The target was the biotin carboxyl carrier protein subunit of acetyl-CoA carboxylase from Acidobacteriota.

Target sequence: MAVVRAEMAGKVLEVCVAEGDAVGEDQDLVIIESMKMQIPVGSPEEGTVKKVFVAPDQFLNEGDPIVELA

Starting nanobody, numbered sequentially along the chain: QVQLVESGGGLVQAGGSLRLSCAASGRTSGILAMGWFRQAPGKERESVAAIMSSSGSAHYADSVKGRFTISRDNSKNTVYLQMNSLKPEDTAVYYCAAVVRVSEDSGPIEMYWGQGTQVTVSS

Folding the sequences together gives this model.
Amino acid sequence: MAVVRAEMAGKVLEVCVAEGDAVGEDQDLVIIESMKMQIPVGSPEEGTVKKVFVAPDQFLNEGDPIVELA
Amino acid sequence: QVQLVESGGGLVQAGGSLRLSCAASGRTSGILAMGWFRQAPGKERESVAAIMSSSGSAHYADSVKGRFTISRDNSKNTVYLQMNSLKPEDTAVYYCAAVVRVSEDSGPIEMYWGQGTQVTVSS
Repeated sequence: MAVVRAEMAGKVLEVCVAEGDAVGEDQDLVIIESMKMQIPVGSPEEGTVKKVFVAPDQFLNEGDPIVELA
Repeated sequence: QVQLVESGGGLVQAGGSLRLSCAASGRTSGILAMGWFRQAPGKERESVAAIMSSSGSAHYADSVKGRFTISRDNSKNTVYLQMNSLKPEDTAVYYCAAVVRVSEDSGPIEMYWGQGTQVTVSS
């Protein structure tokens, strides 16, 4: 069980997964905009999405939870 | 500080290909993401492609998806933009950019820019 957290401040442009989705290592979870760059946030491991903490247009701070994997 | 140096721009016929390179130097350990922007005359600078240092995942603007590929070398300090099936609309100055954490105390992030490389696609 792991919680994927934001590595930098930014705004969520797209949420690429939903609760119950199976994901592989490096699969996109969200796309964020930081300093106008559109940056993909990939999963660090295989897993199933247990919870999605974020929504489009939400602003994130470093350390904010994005997705919980089970 | 981080310094970014682009190369690979030039003049090419429509339908052709170019590969851009961007080498990062300096305090590269703080780089969180690298990417490419472009700016055509009279237009706003727009994002083209980016790669997250931690995951290696890439994201592309819709206008270039399927034609451009961002990649990086083994050091992760050099990124490439392979541009295929070029169109006159791709004509722009292409800038390499990096998002960098500049302080050891979890301080602010900053954007560093290269000087740009011209890509001209003739019809």

All structures, and every verdict on whether a change helped or hurt binding, were computed rather than measured.

## Mutant 1: positions 35 and 110

The first mutant changed the nanobody's Gly35 to Tyr in CDR1 and Glu110 to Ala in CDR3. The original residues only grazed the target's Met37 and Met35, respectively. With these changes, predicted binding was far worse, and no reliable complex emerged. Tyrosine may have been too bulky, though neither change was tested alone.

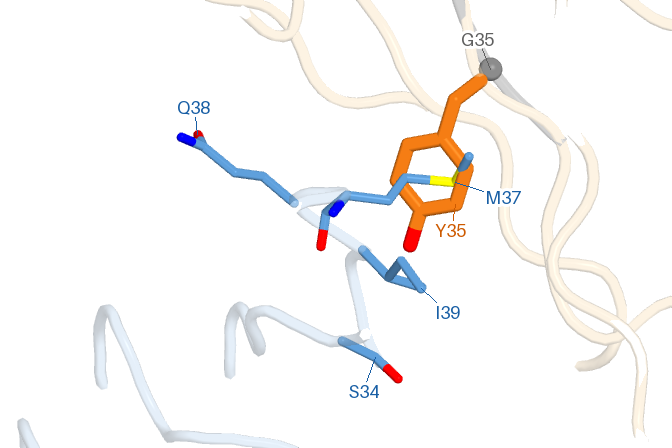
Gly35 to Tyr overlaid on the earlier pose, with the old residue gray, the new one orange, and target Ser34, Met37, Gln38 and Ile39 blue. These views use one predicted model apiece and draw its polar contacts as dashes; the text goes by what most predictions agree on, which may be fewer bonds.

## Mutant 2: position 57

Ser57 to Leu altered a CDR2 residue resting against the target's Pro40. The predicted result was a gain in binding, so this mutant replaced the starting design as the parent sequence. Leucine kept the proline contact and also reached the target's Asp26, probably helping by covering more surface with its larger, nonpolar side chain.

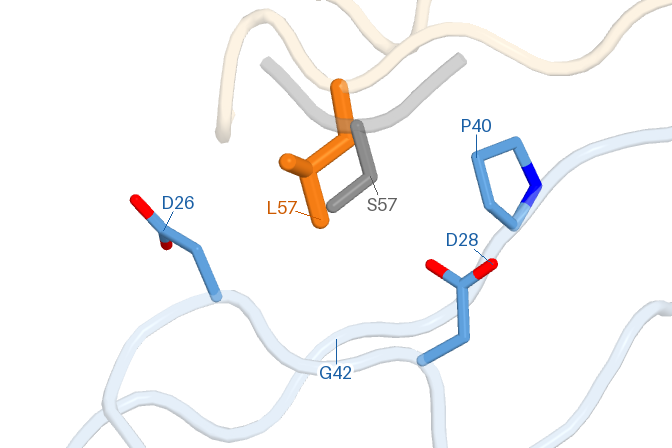
Ser57 to Leu beside target Asp26, Asp28 and Pro40.

## Mutant 3: position 33

In CDR1, Ala33 to Gly removed a methyl group that sat against the target's Ile39. The mutant was predicted to be a far worse binder than the parent sequence and could not be placed confidently. Glycine may have left a gap or loosened the backbone.

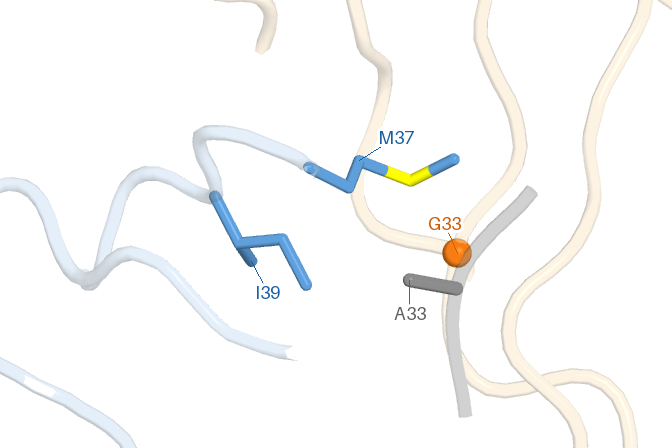
Ala33 to Gly near target Met37 and Ile39.

## Mutant 4: position 57

Leu57 to Asp replaced the leucine touching the target's Asp26 and Pro40. The computed effect on binding was strongly unfavorable, with no dependable pose. A negative charge would plausibly repel Asp26 while offering the proline little nonpolar surface.

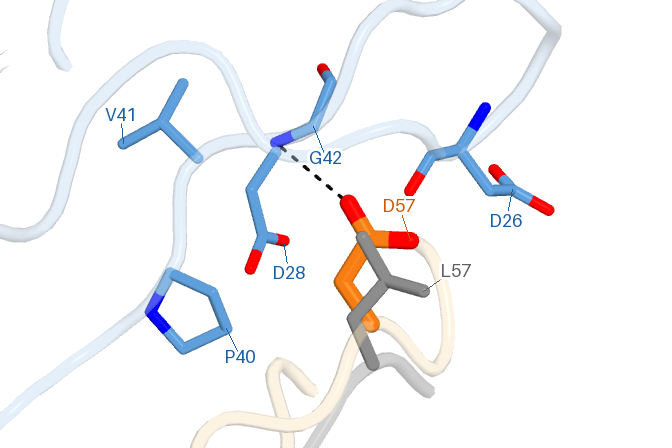
Leu57 to Asp beside target Asp26, Asp28 and Pro40.

## Mutant 5: position 99

Val99 to Ile slightly enlarged a CDR3 residue lying against the target's Met35 and Met37. Under this change, predicted binding was better, and the mutant became the parent sequence. Isoleucine retained those neighbors and added the target's Met8 and Ser34, suggesting that its extra carbon filled spare room among the methionines.

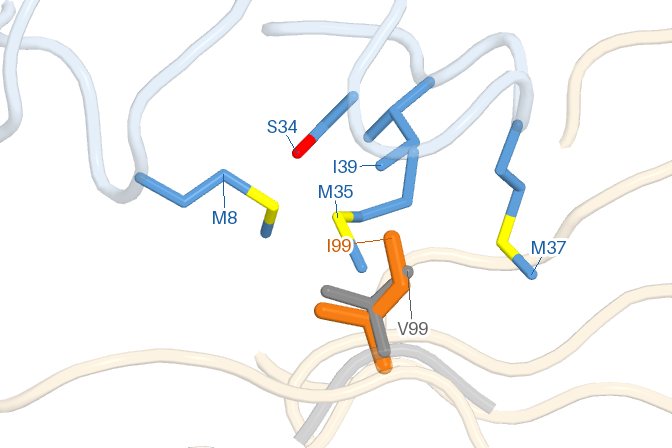
Val99 to Ile among target Met8, Ser34, Met35 and Met37.

## Mutant 6: positions 57 and 99

Leu57 to Phe came with Ile99 to Thr. On the target, the leucine touched Asp26 and Pro40, and the isoleucine Met8, Ser34, Met35 and Met37. The prediction was a large loss relative to the parent sequence, without a trustworthy complex. Threonine may have been too small and polar for the methionines, or phenylalanine too large for its site.

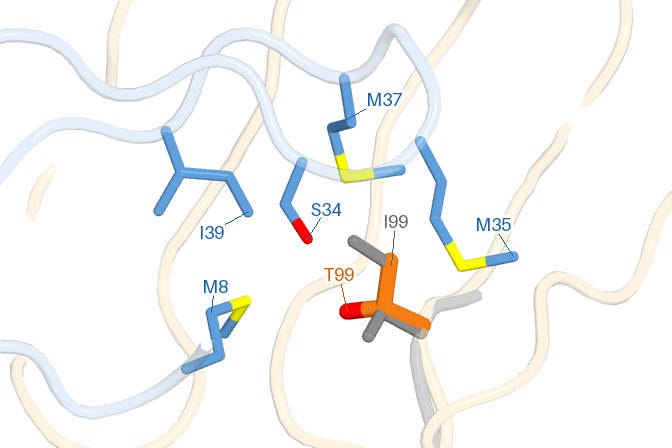
Ile99 to Thr among target Met8, Ser34, Met35 and Met37.

## Mutant 7: positions 107 and 108

Gly107 to Pro and Pro108 to Glu changed CDR3 residues that had no lasting contact with the target. This mutant was predicted to be a better binder, and both changes entered the parent sequence. Pro107 now leaned on the target's Glu62, while Glu108 found no consistent partner and the nanobody's Ser106 lost its hydrogen bond to Glu62. Either the new packing or a reshaped loop could explain the gain.

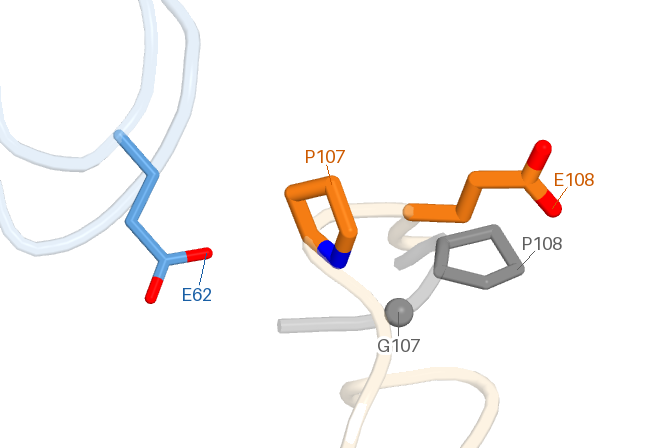
Gly107 to Pro and Pro108 to Glu, with target Glu62.

## Mutant 8: positions 32 and 59

Leu32 to Tyr altered a CDR1 contact with the target's Met8, and His59 to Glu a CDR2 contact with its Ile31, Gln38 and Pro40. Together they were highly unfavorable for modelled binding, and no convincing pose appeared. Added bulk at 32 or charge at 59 could have been responsible.

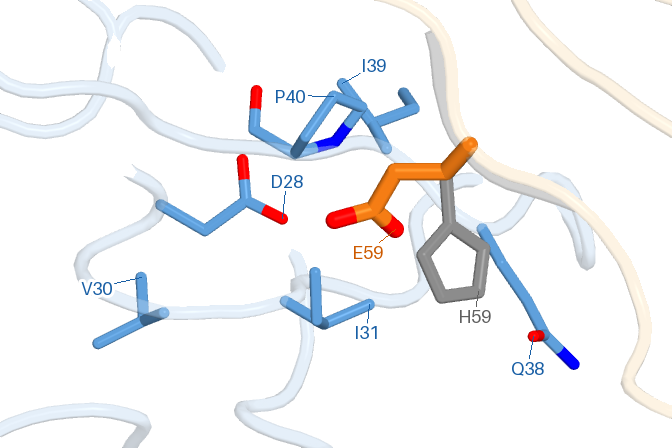
His59 to Glu overlaid on the earlier pose, near target Asp28, Ile31, Gln38 and Pro40.

## Mutant 9: positions 33 and 109

Ala33 to Val and, in CDR3, Ile109 to Leu changed residues touching the target's Ile39 and Met35, respectively. With this pair, predicted binding was worse. Both kept their partners and reached the target's Met8, and valine also met its Met37.

Elsewhere, the nanobody's Met52 traded target Glu7 for Pro40, its Ala50 left target Met37, and its Ser47 lost a hydrogen bond to target Gln38. The new packing seems to have disturbed the surrounding fit.

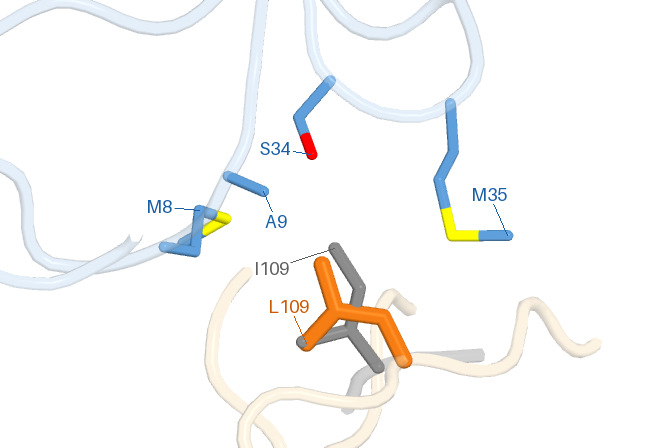
Ile109 to Leu near target Met8 and Met35.

## Mutant 10: positions 54 and 59

In CDR2, Ser54 to His accompanied His59 to Leu. The serine hydrogen-bonded to the target's Glu7, and His59 lay against its Ile31, Gln38 and Pro40. The computed result was a large loss of binding, with the nanobody in a different pose. His54 touched the target's Glu62 and made a backbone hydrogen bond with it, while Leu59 met its Met8, Met37 and Ile39. The original pair may have helped set the nanobody's orientation.

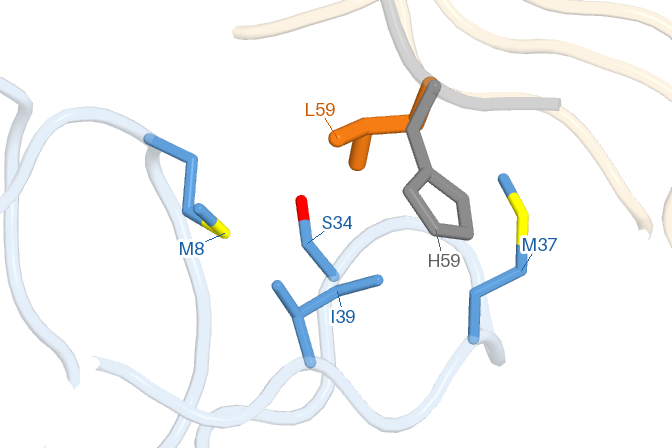
His59 to Leu near target Met8, Met37 and Ile39, with the old binder overlaid on the new pose.

## Mutant 11: position 99

Ile99 to Phe put a ring where isoleucine nestled among the target's Met8, Ser34, Met35 and Met37. The mutant was modelled as a much poorer binder than the parent sequence, with no reliable placement. Space that accommodated isoleucine was probably too tight for a rigid aromatic group.

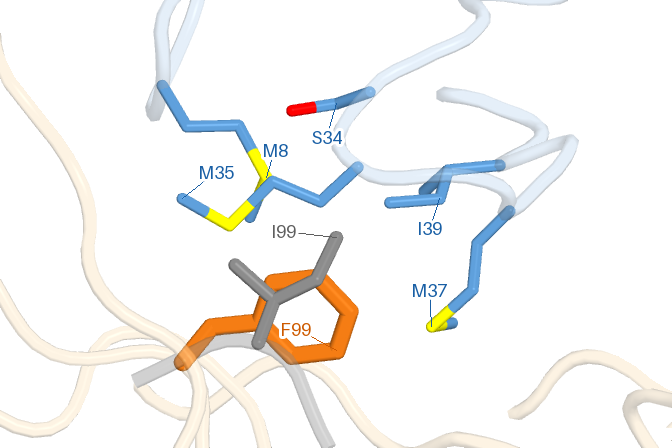
Ile99 to Phe among target Met8, Met35, Met37 and Ile39.

## Mutant 12: positions 99 and 111

Ile99 to Asp and Met111 to Gln replaced CDR3 residues whose contacts both included the target's Met35 and Met37. The predicted effect was severely unfavorable, leaving no credible complex. Burying charged or polar groups against methionines likely cost them their water without supplying good partners.

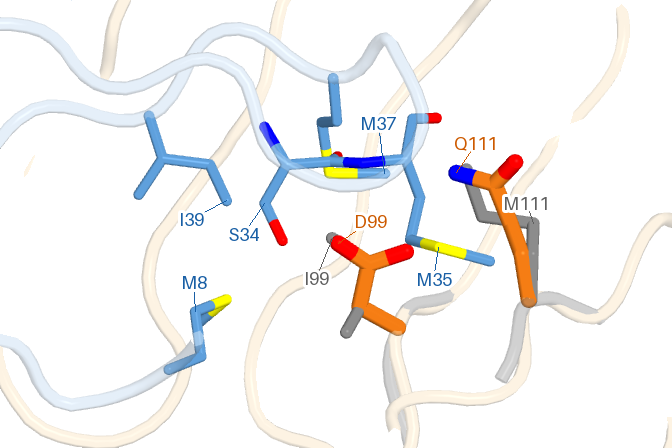
Ile99 to Asp and Met111 to Gln overlaid on the earlier pose, near target Met8, Met35 and Met37.

## Mutant 13: positions 54 and 109

Ser54 to Leu removed the hydroxyl bonded to the target's Glu7, while Ile109 to Ser shortened a residue resting on its Met35. Under these changes, predicted binding was far worse. Leu54 made no persistent contact, and Ser109 only brushed Met35.

The nanobody's Ala33 also left target Ile39, its Met52 shifted from target Glu7 to Pro40, and its Arg101 lost a hydrogen bond to Glu7's backbone. The local losses apparently spread across the interface.

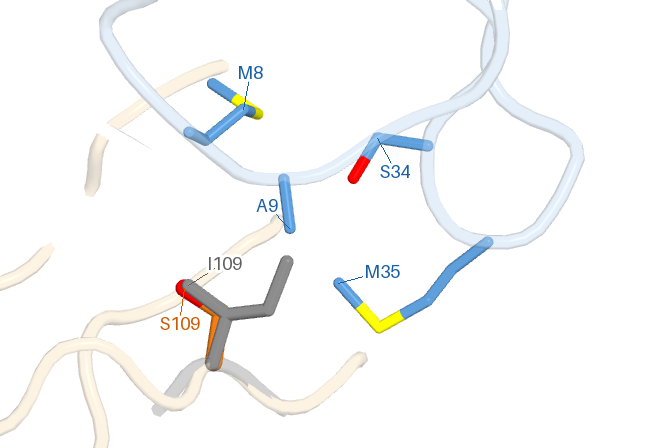
Ile109 to Ser near target Met8 and Met35.

## Mutant 14: position 59

His59 to Glu now came alone, replacing the ring against the target's Ile31, Gln38 and Pro40. The prediction was a steep loss of binding and no dependable pose, so this change was damaging even without Tyr32. Glutamate probably could not reproduce the ring's packing, and its charge may have suited this acidic target poorly.

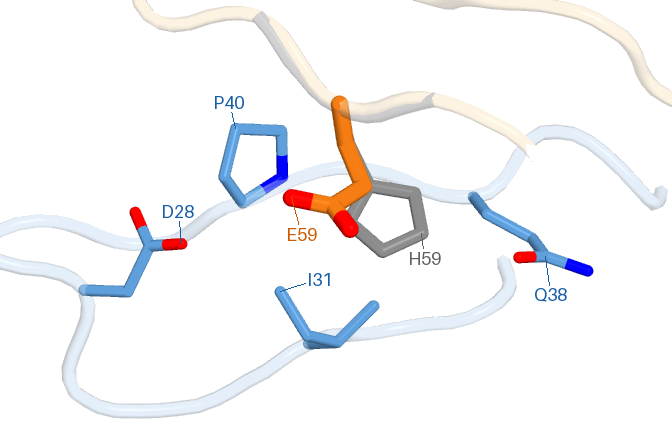
His59 to Glu overlaid on the earlier pose, beside target Asp28, Ile31, Gln38 and Pro40.

## Mutant 15: positions 34 and 97

Met34 to Val in CDR1 and Ala97 to Phe in CDR3 changed residues that just skimmed the target's Met37. The mutant was predicted to bind far worse than the parent sequence. Val34 had no stable contact, while Phe97 pressed against the target's Met37 and Ile39.

The nanobody's Ser47 gained contact with target Met37 and moved its hydrogen bond to the backbone of target Gln38, and its Leu57 reached target Asp28. Its Phe37 and Ala50 lost target Lys36 and Met37, respectively. The new ring may have pried that area apart, though it was not tested alone.

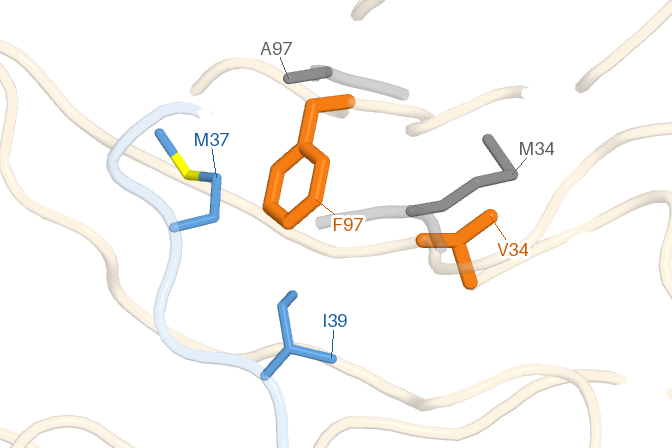
Ala97 to Phe and Met34 to Val, with target Met37 and Ile39.

## Mutant 16: position 101

Arg101 to Tyr replaced a CDR3 residue that formed a salt bridge with the target's Glu62 and a hydrogen bond to its Glu7 backbone. The modelled effect on binding was unfavorable. Tyrosine offered only a hydrogen bond to Glu62, suggesting that arginine's charge and reach mattered.

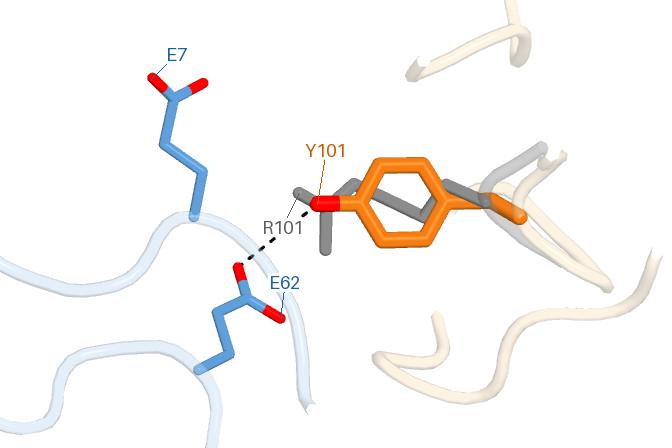
Arg101 to Tyr with target Glu7 and Glu62.

## Mutant 17: position 59

His59 to Asp put a short acid where histidine met the target's Ile31, Gln38 and Pro40. With this change, predicted binding was much worse, and the pose was uncertain. As with glutamate, lost packing and added negative charge were plausible causes.

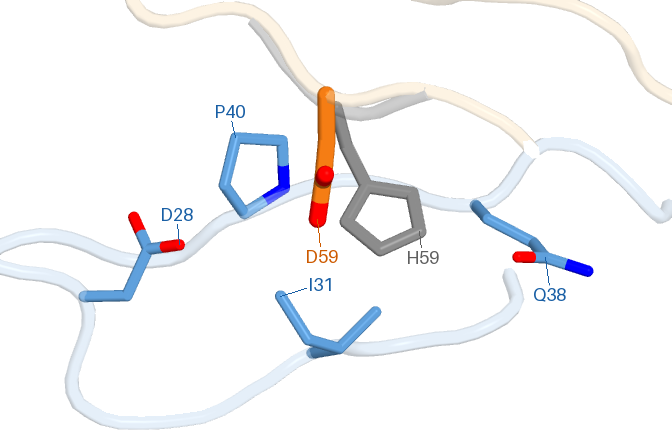
His59 to Asp overlaid on the earlier pose, near target Asp28, Ile31, Gln38 and Pro40.

## Mutant 18: position 33

Ala33 to Gly returned in the updated parent sequence, again removing the methyl against the target's Ile39. The computed result was a large loss of binding. This time a pose emerged, in which glycine merely grazed the target's Met37 and the nanobody's Ser47 lost its hydrogen bond to target Gln38. The methyl seems to have helped seat the wider interface.

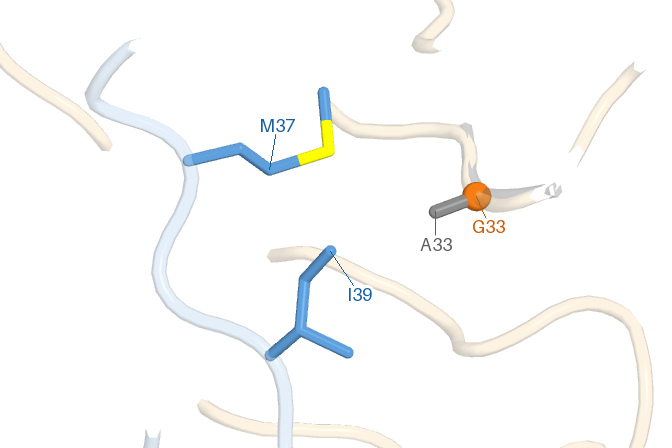
Ala33 to Gly beside target Met37 and Ile39.

## What the predictions favored

Mutant 7 was the best design overall, carrying Ser57 to Leu, Val99 to Ile, Gly107 to Pro and Pro108 to Glu. It was predicted to bind far better than the starting nanobody, with a confidently modelled interface.

Final sequence: QVQLVESGGGLVQAGGSLRLSCAASGRTSGILAMGWFRQAPGKERESVAAIMSSSGLAHYADSVKGRFTISRDNSKNTVYLQMNSLKPEDTAVYYCAAIVRVSEDSPEIEMYWGQGTQVTVSS

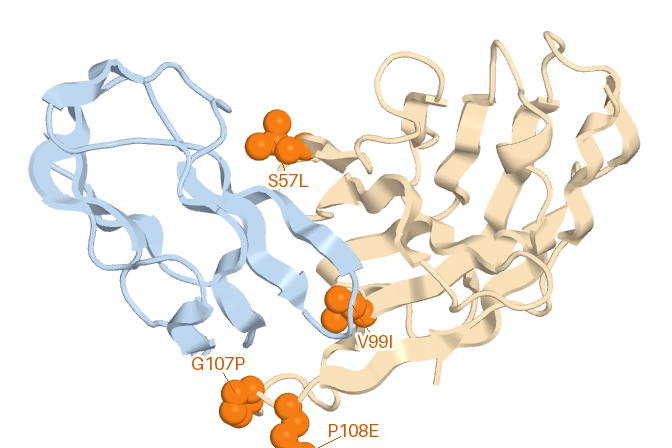
The final complex, with the target pale blue, the nanobody pale orange and side chains that differ from the start as orange spheres.

The predictions favored a closely fitted nonpolar surface over the target's Met8, Met35, Met37 and Ile39, supplied by the nanobody's Leu32, Ala33, Phe37, Ala50, Met52, Ile99, Ile109 and Met111. Size mattered: isoleucine beat both valine and phenylalanine at 99, and alanine beat glycine at 33.

Around that core, they favored leucine at 57 and histidine at 59, both against the target's Pro40, and arginine at 101 pairing with its Glu62. Serines at 47 and 54 supplied hydrogen bonds to the target's Gln38 and Glu7, and the nanobody's Pro107 and Glu108 helped as a pair.

The clearest things to avoid were acids at 57 or 59, glycine at 33, phenylalanine at 99 and tyrosine at 101. Polar or bulkier replacements in the core also fared poorly, though that evidence came from paired changes. Extra contacts did not pay when existing ones around the core were displaced.